# Minibinder mutations against a DUF3806 domain-containing protein

Target, a DUF3806 domain-containing protein from Pseudomonadota: MNKLLCAFLLLISGAAMSSDQKVYFPSSQDIEALAHQRAVIEKLLSPSDLESKYITAPGKLGTLRAVIAANMFKANQTFELQCMGVVLGDAFVLDMGFHWVVVEDEYGRDFALRYKDTSVIVFPITMISKRVERGETVDVFDLYNGVANGFEEISSKKPNKL

Starting minibinder: SEEEARRLAEELRRFMREHGIREEFYRVYLGGEGEPPTIRNPDGNLNFLDPDDPDLGADLSPEERERFRELLMELVRAIIELQ

Predicted complex (target, then binder):
Amino acid sequence: MNKLLCAFLLLISGAAMSSDQKVYFPSSQDIEALAHQRAVIEKLLSPSDLESKYITAPGKLGTLRAVIAANMFKANQTFELQCMGVVLGDAFVLDMGFHWVVVEDEYGRDFALRYKDTSVIVFPITMISKRVERGETVDVFDLYNGVANGFEEISSKKPNKL
Amino acid sequence: SEEEARRLAEELRRFMREHGIREEFYRVYLGGEGEPPTIRNPDGNLNFLDPDDPDLGADLSPEERERFRELLMELVRAIIELQ
Repeated sequence: MNKLLCAFLLLISGAAMSSDQKVYFPSSQDIEALAHQRAVIEKLLSPSDLESKYITAPGKLGTLRAVIAANMFKANQTFELQCMGVVLGDAFVLDMGFHWVVVEDEYGRDFALRYKDTSVIVFPITMISKRVERGETVDVFDLYNGVANGFEEISSKKPNKL
Repeated sequence: SEEEARRLAEELRRFMREHGIREEFYRVYLGGEGEPPTIRNPDGNLNFLDPDDPDLGADLSPEERERFRELLMELVRAIIELQ
């Protein structure tokens, strides 16, 4: 019962539904936890692949696509499915101006991505797992490109009304 | 402006309520004075920039989906401009 109960409640004027949210850089222990999750995926690759294709965002996405296509992890393997989400998050970090942060609020303490110095925060870790757990076909390139295209539109410094 | 970002956040939250989009999928924090609004997907199932995500939880018409996307994009743009 620690989720907000007001999904169906009217917002009262002047009474914001906001709660305290703390966003901060990962500690060394947090960095080690992310590395542990990342390693679950990286252990599936040869050293040659790790040093070449995998170090790029497209290579990380290609790795995830191959793992999904091989049915390497089943829908009930939530931890391993979320490890793929960490690798997806790494792809966002490489190419899209995100960095890993910790978000602490009423939902708990979670790893997330903060866009530059803004208050825009994305949670990549469950993007794959929730879809696989529902039995959906996952196209990780579509997931990544959906976010990238959205931010490309938003990052335009000029209005579309020229 | 911070006022514009706040107005957009309020409009987005109102839209979500009117169309049954559950706050568990798109958490919009209005923020306090001097703090810009933030957007969070609390359960991480949604690409928050993808109004066609099956976890949206609402049966929106195409027109409603486009309006939702517009509100999301305008709010995120306003937040980024505040930095």

All structures and outcomes below were predicted by computer, and none was measured in an experiment.

## Round 1: p.Asn41Ile

The mutation p.Asn41Ile, in the binder's second strand, was computed to be favorable. Asn41 had made no steady contact, whereas Ile41 formed a backbone hydrogen bond with target Ile121. The binder shifted, and its Ile39 bonded to the backbone of target Ser119 and rested against Val120. Isoleucine suits extended strands, so it may have helped the two backbones pair. This design became the parent.

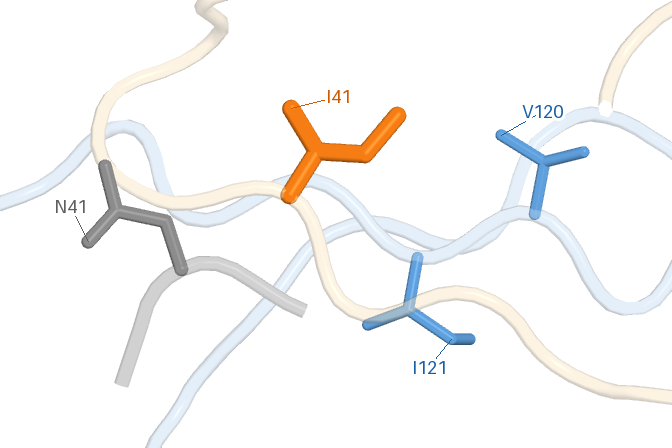
The p.Asn41Ile site, with the old side chain in gray, the new one in orange, and target Val120 and Ile121 in blue. Here and below, any dashes link polar atoms that lie close in one sampled model; a bond that most other predictions lack is treated as absent in the text.

## Round 2: p.Gln83Ser

Computed binding was essentially unchanged by p.Gln83Ser, at the binder's C-terminus. Gln83 had lain against target Asp117 and Thr118, which the shorter serine only grazed, suggesting that these contacts mattered little. The parent was kept.

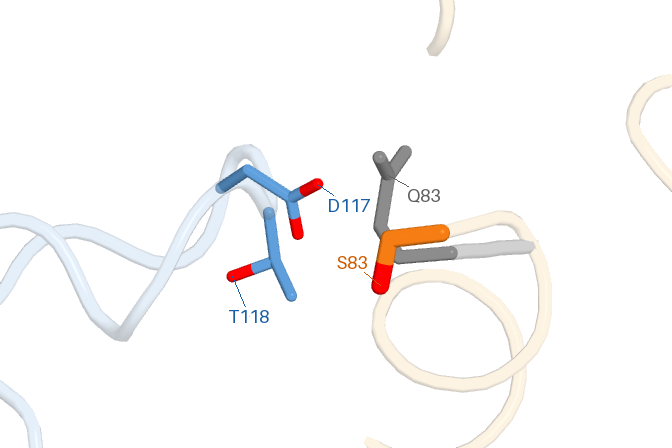
The p.Gln83Ser site beside target Asp117 and Thr118.

## Round 3: p.Ile41Asp and p.Met73Arg

Together, p.Ile41Asp in the second strand and p.Met73Arg in the second helix weakened the modelled interaction. Binder Arg73 gained a salt bridge with target Glu153 and stayed against Ile154. However, the backbone bonds from binder positions 41 and 39 to target Ile121 and Ser119 disappeared. Lost strand pairing was a plausible cause, although this round did not separate the mutations. Neither was retained.

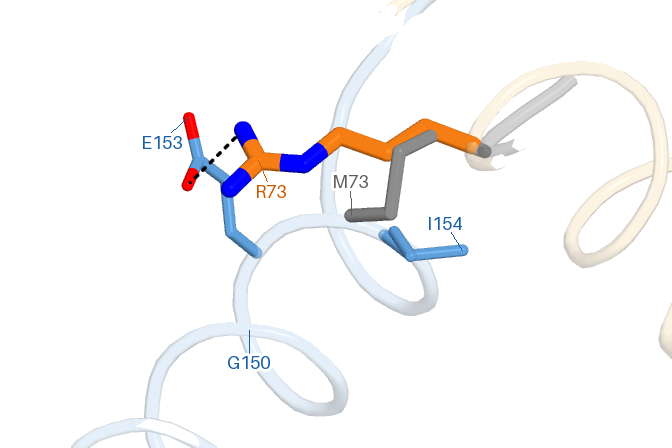
The p.Met73Arg site with target Gly150, Glu153 and Ile154.

## Round 4: p.Arg40Asp

With p.Arg40Asp, in the second strand, computed binding went up sharply. Arg40 had formed salt bridges with target Asp105 and Asp110. Asp40 gave these up, hydrogen-bonded to target Gln21 and remained against Phe123. In the shifted pose, binder Ile41 met target Val120, and binder Pro42 gained packing and a backbone hydrogen bond with target Phe123. The shorter side chain may have allowed a closer fit between the strands that outweighed the lost charge pairs. The new parent carried Asp40 and Ile41.

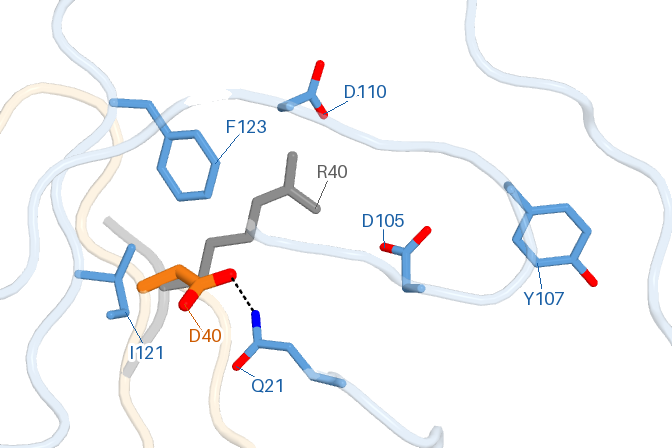
The p.Arg40Asp site among target Gln21, Asp105, Tyr107, Asp110, Ile121 and Phe123.

## Round 5: p.Pro54Ala

The loop mutation p.Pro54Ala was computed to be highly unfavorable and was dropped. Neither residue touched the target steadily, so direct contacts did not explain the result. The binder moved, losing the backbone bond between its Pro42 and target Phe123. Proline's rigid ring may have been holding the loop in a useful shape.

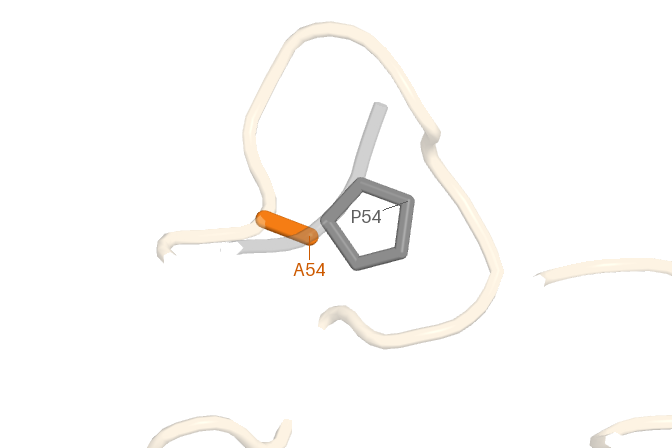
The p.Pro54Ala site, with no target residue near enough to draw.

## Round 6: p.Arg13Met and p.Tyr29Glu

The modelled interaction became much weaker with p.Arg13Met in the first helix and p.Tyr29Glu in the first strand. Arg13 had only brushed target Ser18, and Met13 had no steady partner. Tyr29 had rested against target Ser19 and Gln21, whereas Glu29 scarcely reached Ser18 and Ser19. Losing the aromatic ring may have loosened this edge of the interface, but either mutation could have been responsible. Both were discarded.

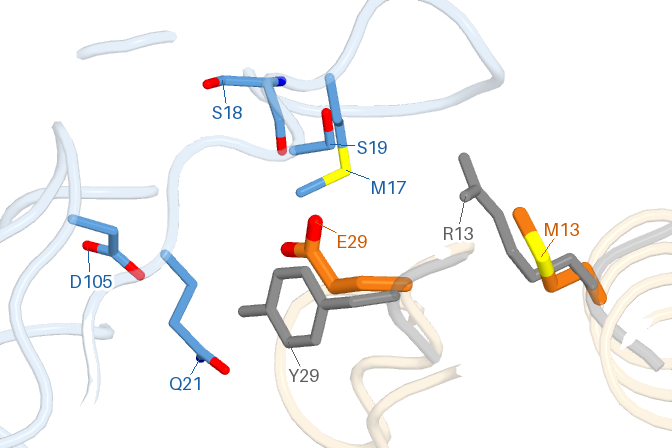
The p.Tyr29Glu and p.Arg13Met sites with target Met17, Ser18, Ser19, Gln21 and Asp105.

## Round 7: p.Ile41Asp

On its own, p.Ile41Asp sent computed binding far down. The strand residue lost both its packing with target Val120 and its backbone bond to Ile121, and the binder adopted a different pose. Aspartate is a poor strand former and costly to bury, which probably also contributed to the result of round 3. The parent kept Ile41.

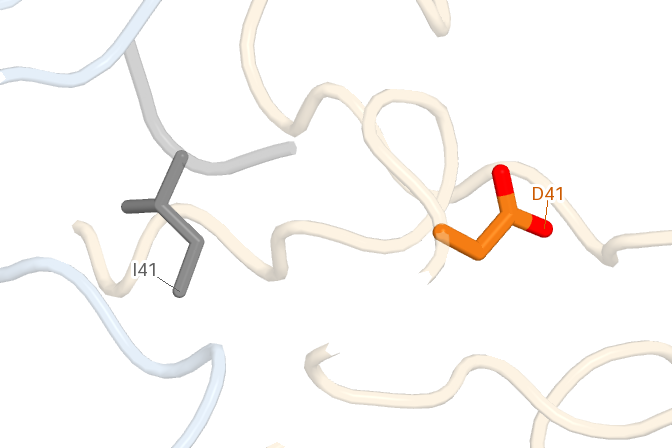
The p.Ile41Asp site, with the old binder laid onto the new pose and no target residue near enough to draw.

## Round 8: p.Asp43Val

In the loop after the second strand, p.Asp43Val was computed to be strongly unfavorable. Asp43 had formed salt bridges with target Lys130 and Arg131. Val43 instead nestled among target Phe92, Val122, Phe123, Pro124 and Met127, while the pose shifted and binder Pro42 lost its backbone bond to target Phe123. The new hydrophobic contacts apparently could not make up for these losses, and Asp43 stayed.

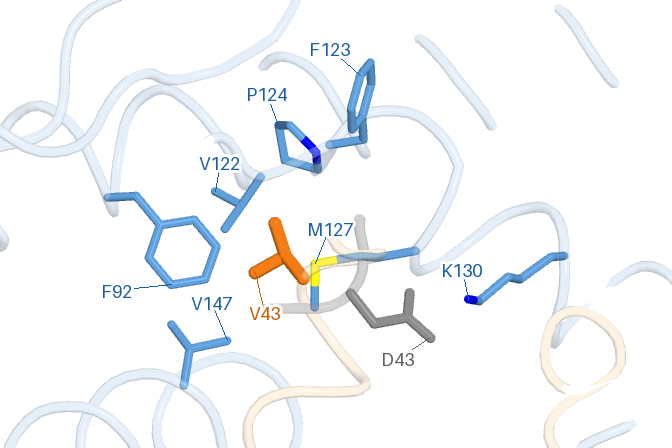
The p.Asp43Val site with target Phe92, Val122, Phe123, Pro124, Met127, Lys130 and Val147.

## Round 9: p.Thr38Asn and p.Val76Met

Computed binding fell steeply when p.Thr38Asn in the second strand was combined with p.Val76Met in the second helix. Asn38 kept threonine's contact with target Ser119 and added a hydrogen bond to Gln21. Met76 reached beyond target Ile154 to Val120 and Phe151. Meanwhile, binder Pro42 lost its hold on target Phe123. Replacing these compact, beta-branched residues may have disturbed the strand's fit, though their separate effects were unknown. The parent was unchanged.

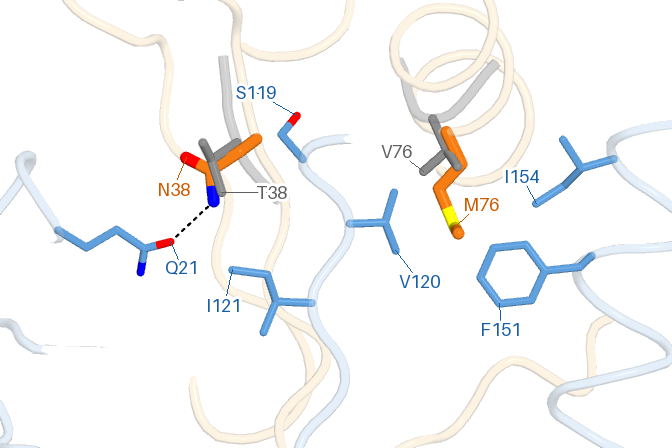
The p.Val76Met and p.Thr38Asn sites with target Gln21, Ser119, Val120, Ile121, Phe151 and Ile154.

## Round 10: p.Gly44Ala and p.Met73Arg

Pairing p.Gly44Ala in the loop with p.Met73Arg in the second helix made the modelled interaction stronger. Ala44 settled against target Val122 and Val147, which glycine had only skimmed. Arg73 preserved methionine's contact with target Ile154 and added a salt bridge to Glu153. Elsewhere, binder Glu24 met target Tyr107 and binder Arg27 paired with target Asp110, although binder Pro42 let go of target Phe123. Filling a small hydrophobic space and adding a charge pair could each have helped, but neither was isolated. Both mutations entered the parent.

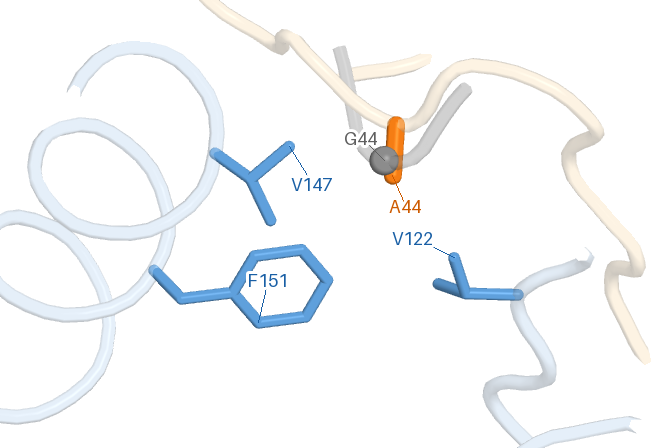
The p.Gly44Ala site with target Val122, Val147 and Phe151.

## Round 11: p.Arg13Tyr

The first-helix mutation p.Arg13Tyr greatly lowered computed binding and was not kept. Neither side chain had a steady target contact, leaving no local explanation. As the pose shifted, binder Glu24 parted from target Tyr107, and binder Arg27 lost its salt bridge with target Asp110.

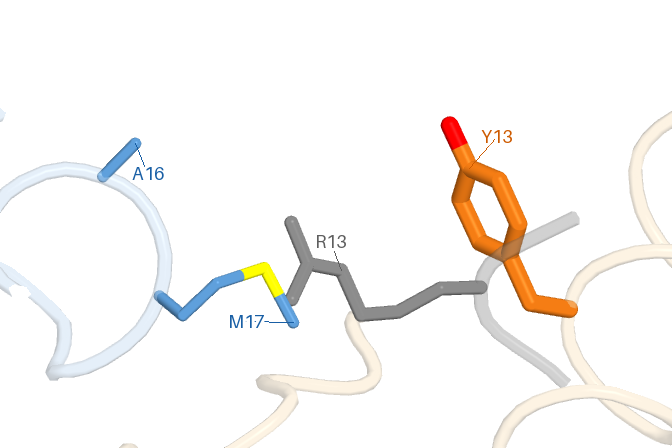
The p.Arg13Tyr site near target Ala16 and Met17.

## Round 12: p.Pro37Gln

Just before the second strand, p.Pro37Gln was computed to be very unfavorable. The backbone of Pro37 had hydrogen-bonded to target Ser119. The variant could not be placed reliably on the target, so its contacts were unknown. Proline may have shaped the entry into the pairing strand, and it remained in the parent.

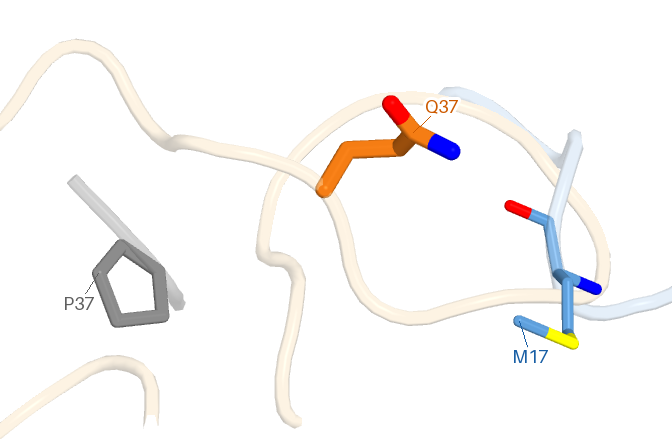
The p.Pro37Gln site near target Met17, with the variant laid onto the parent's pose.

## Round 13: p.Glu24Arg

A charge reversal in a binder loop, p.Glu24Arg, left the modelled interaction far weaker. Glu24 had leaned on target Tyr107, but Arg24 found no steady partner. The binder shifted, breaking its Arg27 salt bridge to target Asp110 and its Tyr29 hydrogen bond to target Glu106. Glutamate may have helped position this whole segment, and it was retained.

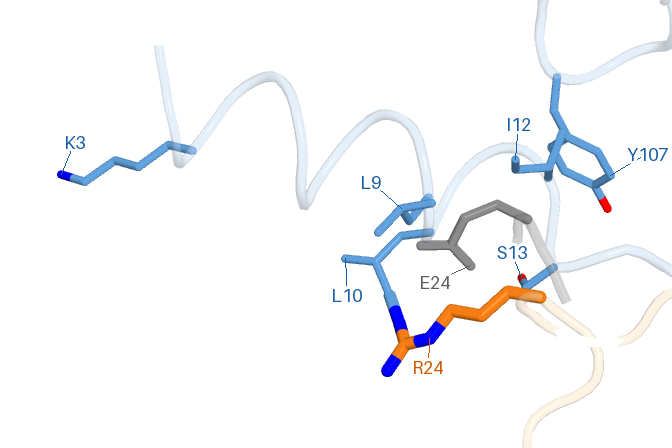
The p.Glu24Arg site with target Lys3, Leu9, Leu10, Ile12, Ser13 and Tyr107.

## Round 14: p.Phe25Asp

Computed binding dropped sharply with p.Phe25Asp, in the same loop. Phe25 had made only glancing contact with target Phe123, and Asp25 made no steady contact. Binder Arg27 also lost contacts with target Asp105, Asp110 and Phe123. The ring may therefore have mattered mainly by supporting the binder's local structure. The mutation was set aside.

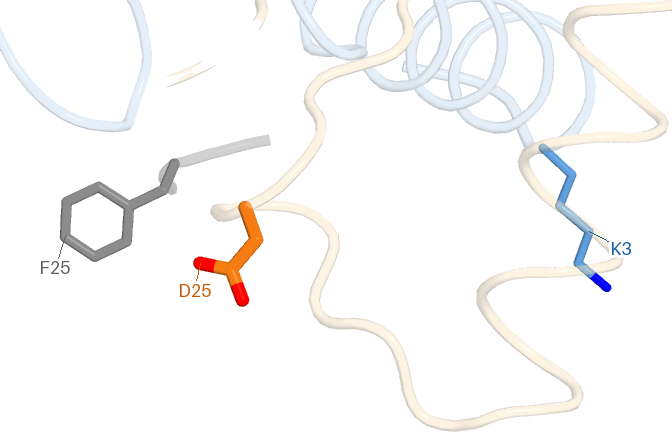
The p.Phe25Asp site with target Lys3.

## Round 15: p.Glu24Tyr

The loop mutation p.Glu24Tyr was computed to be highly unfavorable. No dependable pose emerged, so it was unclear what replaced the contact between binder Glu24 and target Tyr107. Taken with round 13, this suggested a preference for glutamate's charge or smaller size. The parent stood.

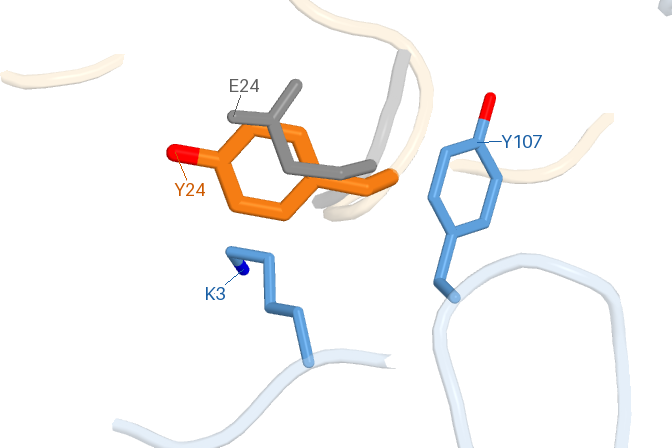
The p.Glu24Tyr site with target Lys3 and Tyr107, the variant being laid onto the parent's pose.

## Round 16: p.Pro54Gln

The modelled interaction weakened greatly with p.Pro54Gln, which was discarded. In this parent, the loop's Pro54 lay against target Lys130 and Arg134, whereas Gln54 had no steady contact and the pose shifted. Alanine had also been costly when Pro54 lacked those contacts, so control of loop shape was the likelier shared explanation.

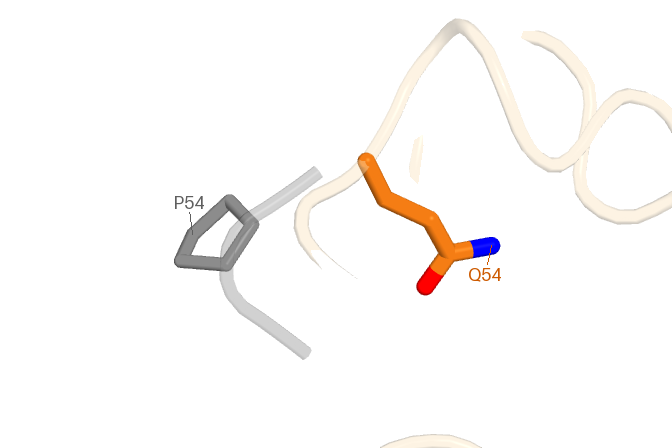
The p.Pro54Gln site, with the old binder laid onto the new pose and no target residue close enough to show.

## Round 17: p.Val76Leu

In the second helix, p.Val76Leu brought computed binding down by a large margin. Both side chains touched target Val120 and Ile154, but with leucine the binder moved, and its Glu24 and Arg27 lost contacts with target Tyr107 and Asp105, respectively. Extra bulk may have pushed the binder out of position, a reading consistent with Met76 in round 9. Val76 was kept.

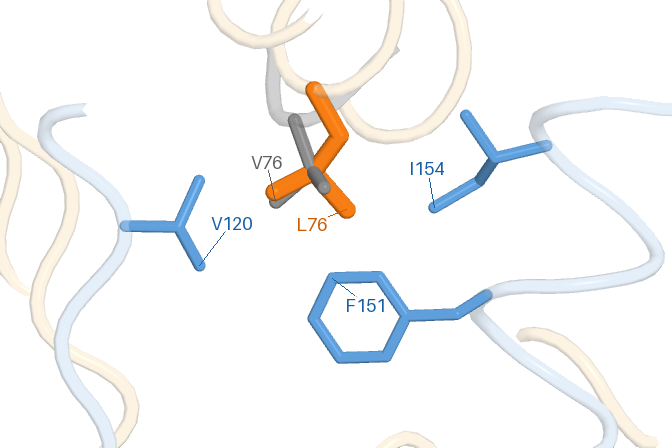
The p.Val76Leu site with target Val120, Phe151 and Ile154.

## Round 18: p.Arg13His and p.Arg73Ser

The helix mutations p.Arg13His and p.Arg73Ser were jointly computed to be strongly unfavorable. His13 grazed target Ala15, where Arg13 had no steady contact. Ser73 lost the salt bridge to target Glu153 and hardly reached Ile154. That loss plausibly contributed, but changing binder position 13 alone had been very costly in round 11, so the cause remained unresolved. Neither mutation was adopted.

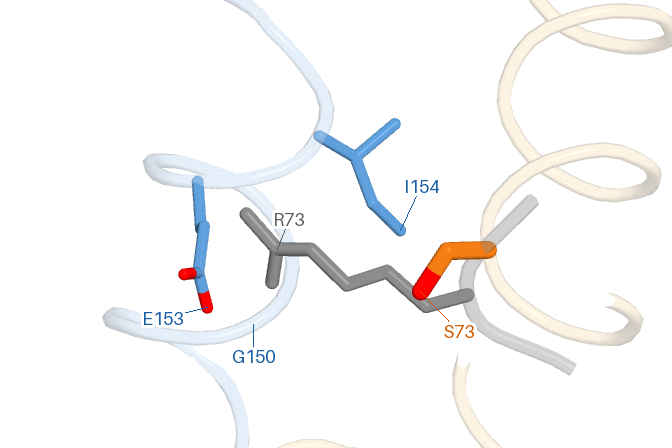
The p.Arg73Ser site with target Gly150, Glu153 and Ile154.

## Final design: p.Arg40Asp, p.Asn41Ile, p.Gly44Ala and p.Met73Arg

The parent from round 10 was the best design overall, with a confidently predicted interface and far stronger computed binding than the starting minibinder.

Final sequence: SEEEARRLAEELRRFMREHGIREEFYRVYLGGEGEPPTIDIPDANLNFLDPDDPDLGADLSPEERERFRELLRELVRAIIELQ

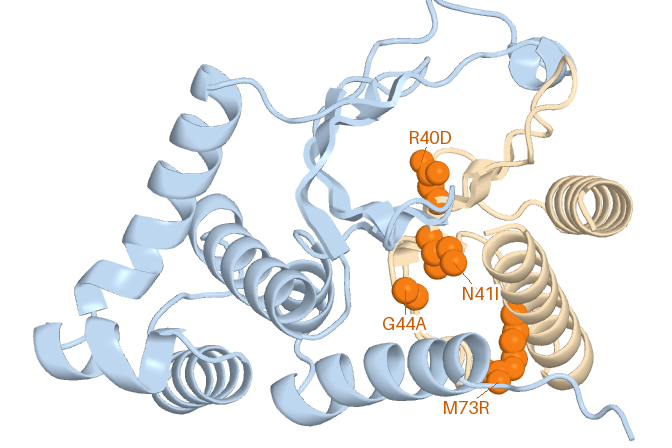
The whole final complex, with the target in pale blue, the binder in pale orange and the side chains that differ from the start as orange spheres.

## What the predictions favored for this target

The predictions favored a binder strand that paired, through Ile39 and Ile41, with the backbone of target Ser119, Ile121 and Phe123. Binder position 41 did best with a hydrophobic, beta-branched side chain. At position 40, a short aspartate reaching target Gln21 was preferred to arginine, despite the acidic target residues nearby.

Beside the strand, compact hydrophobic residues fitted the surface: binder Ala44 against target Val122 and Val147, and binder Val76 against target Val120 and Ile154. Charge pairs surrounded them, joining binder Asp43 to target Lys130 and Arg131, binder Arg27 to target Asp105 and Asp110, and binder Arg73 to target Glu153. The benefit of Ala44 and Arg73 was seen only in combination.

The predictions also favored keeping binder Glu24 against target Tyr107 and, less certainly, the ring of binder Tyr29 near target Gln21. They argued against aspartate at binder position 41, valine at 43, more bulk at 76, and replacing Pro37 or Pro54. Even binder Arg13 and Phe25, with little direct contact, tolerated none of the changes tried. Added local contacts were a poor guide to computed binding unless the fit of the whole interface was considered too.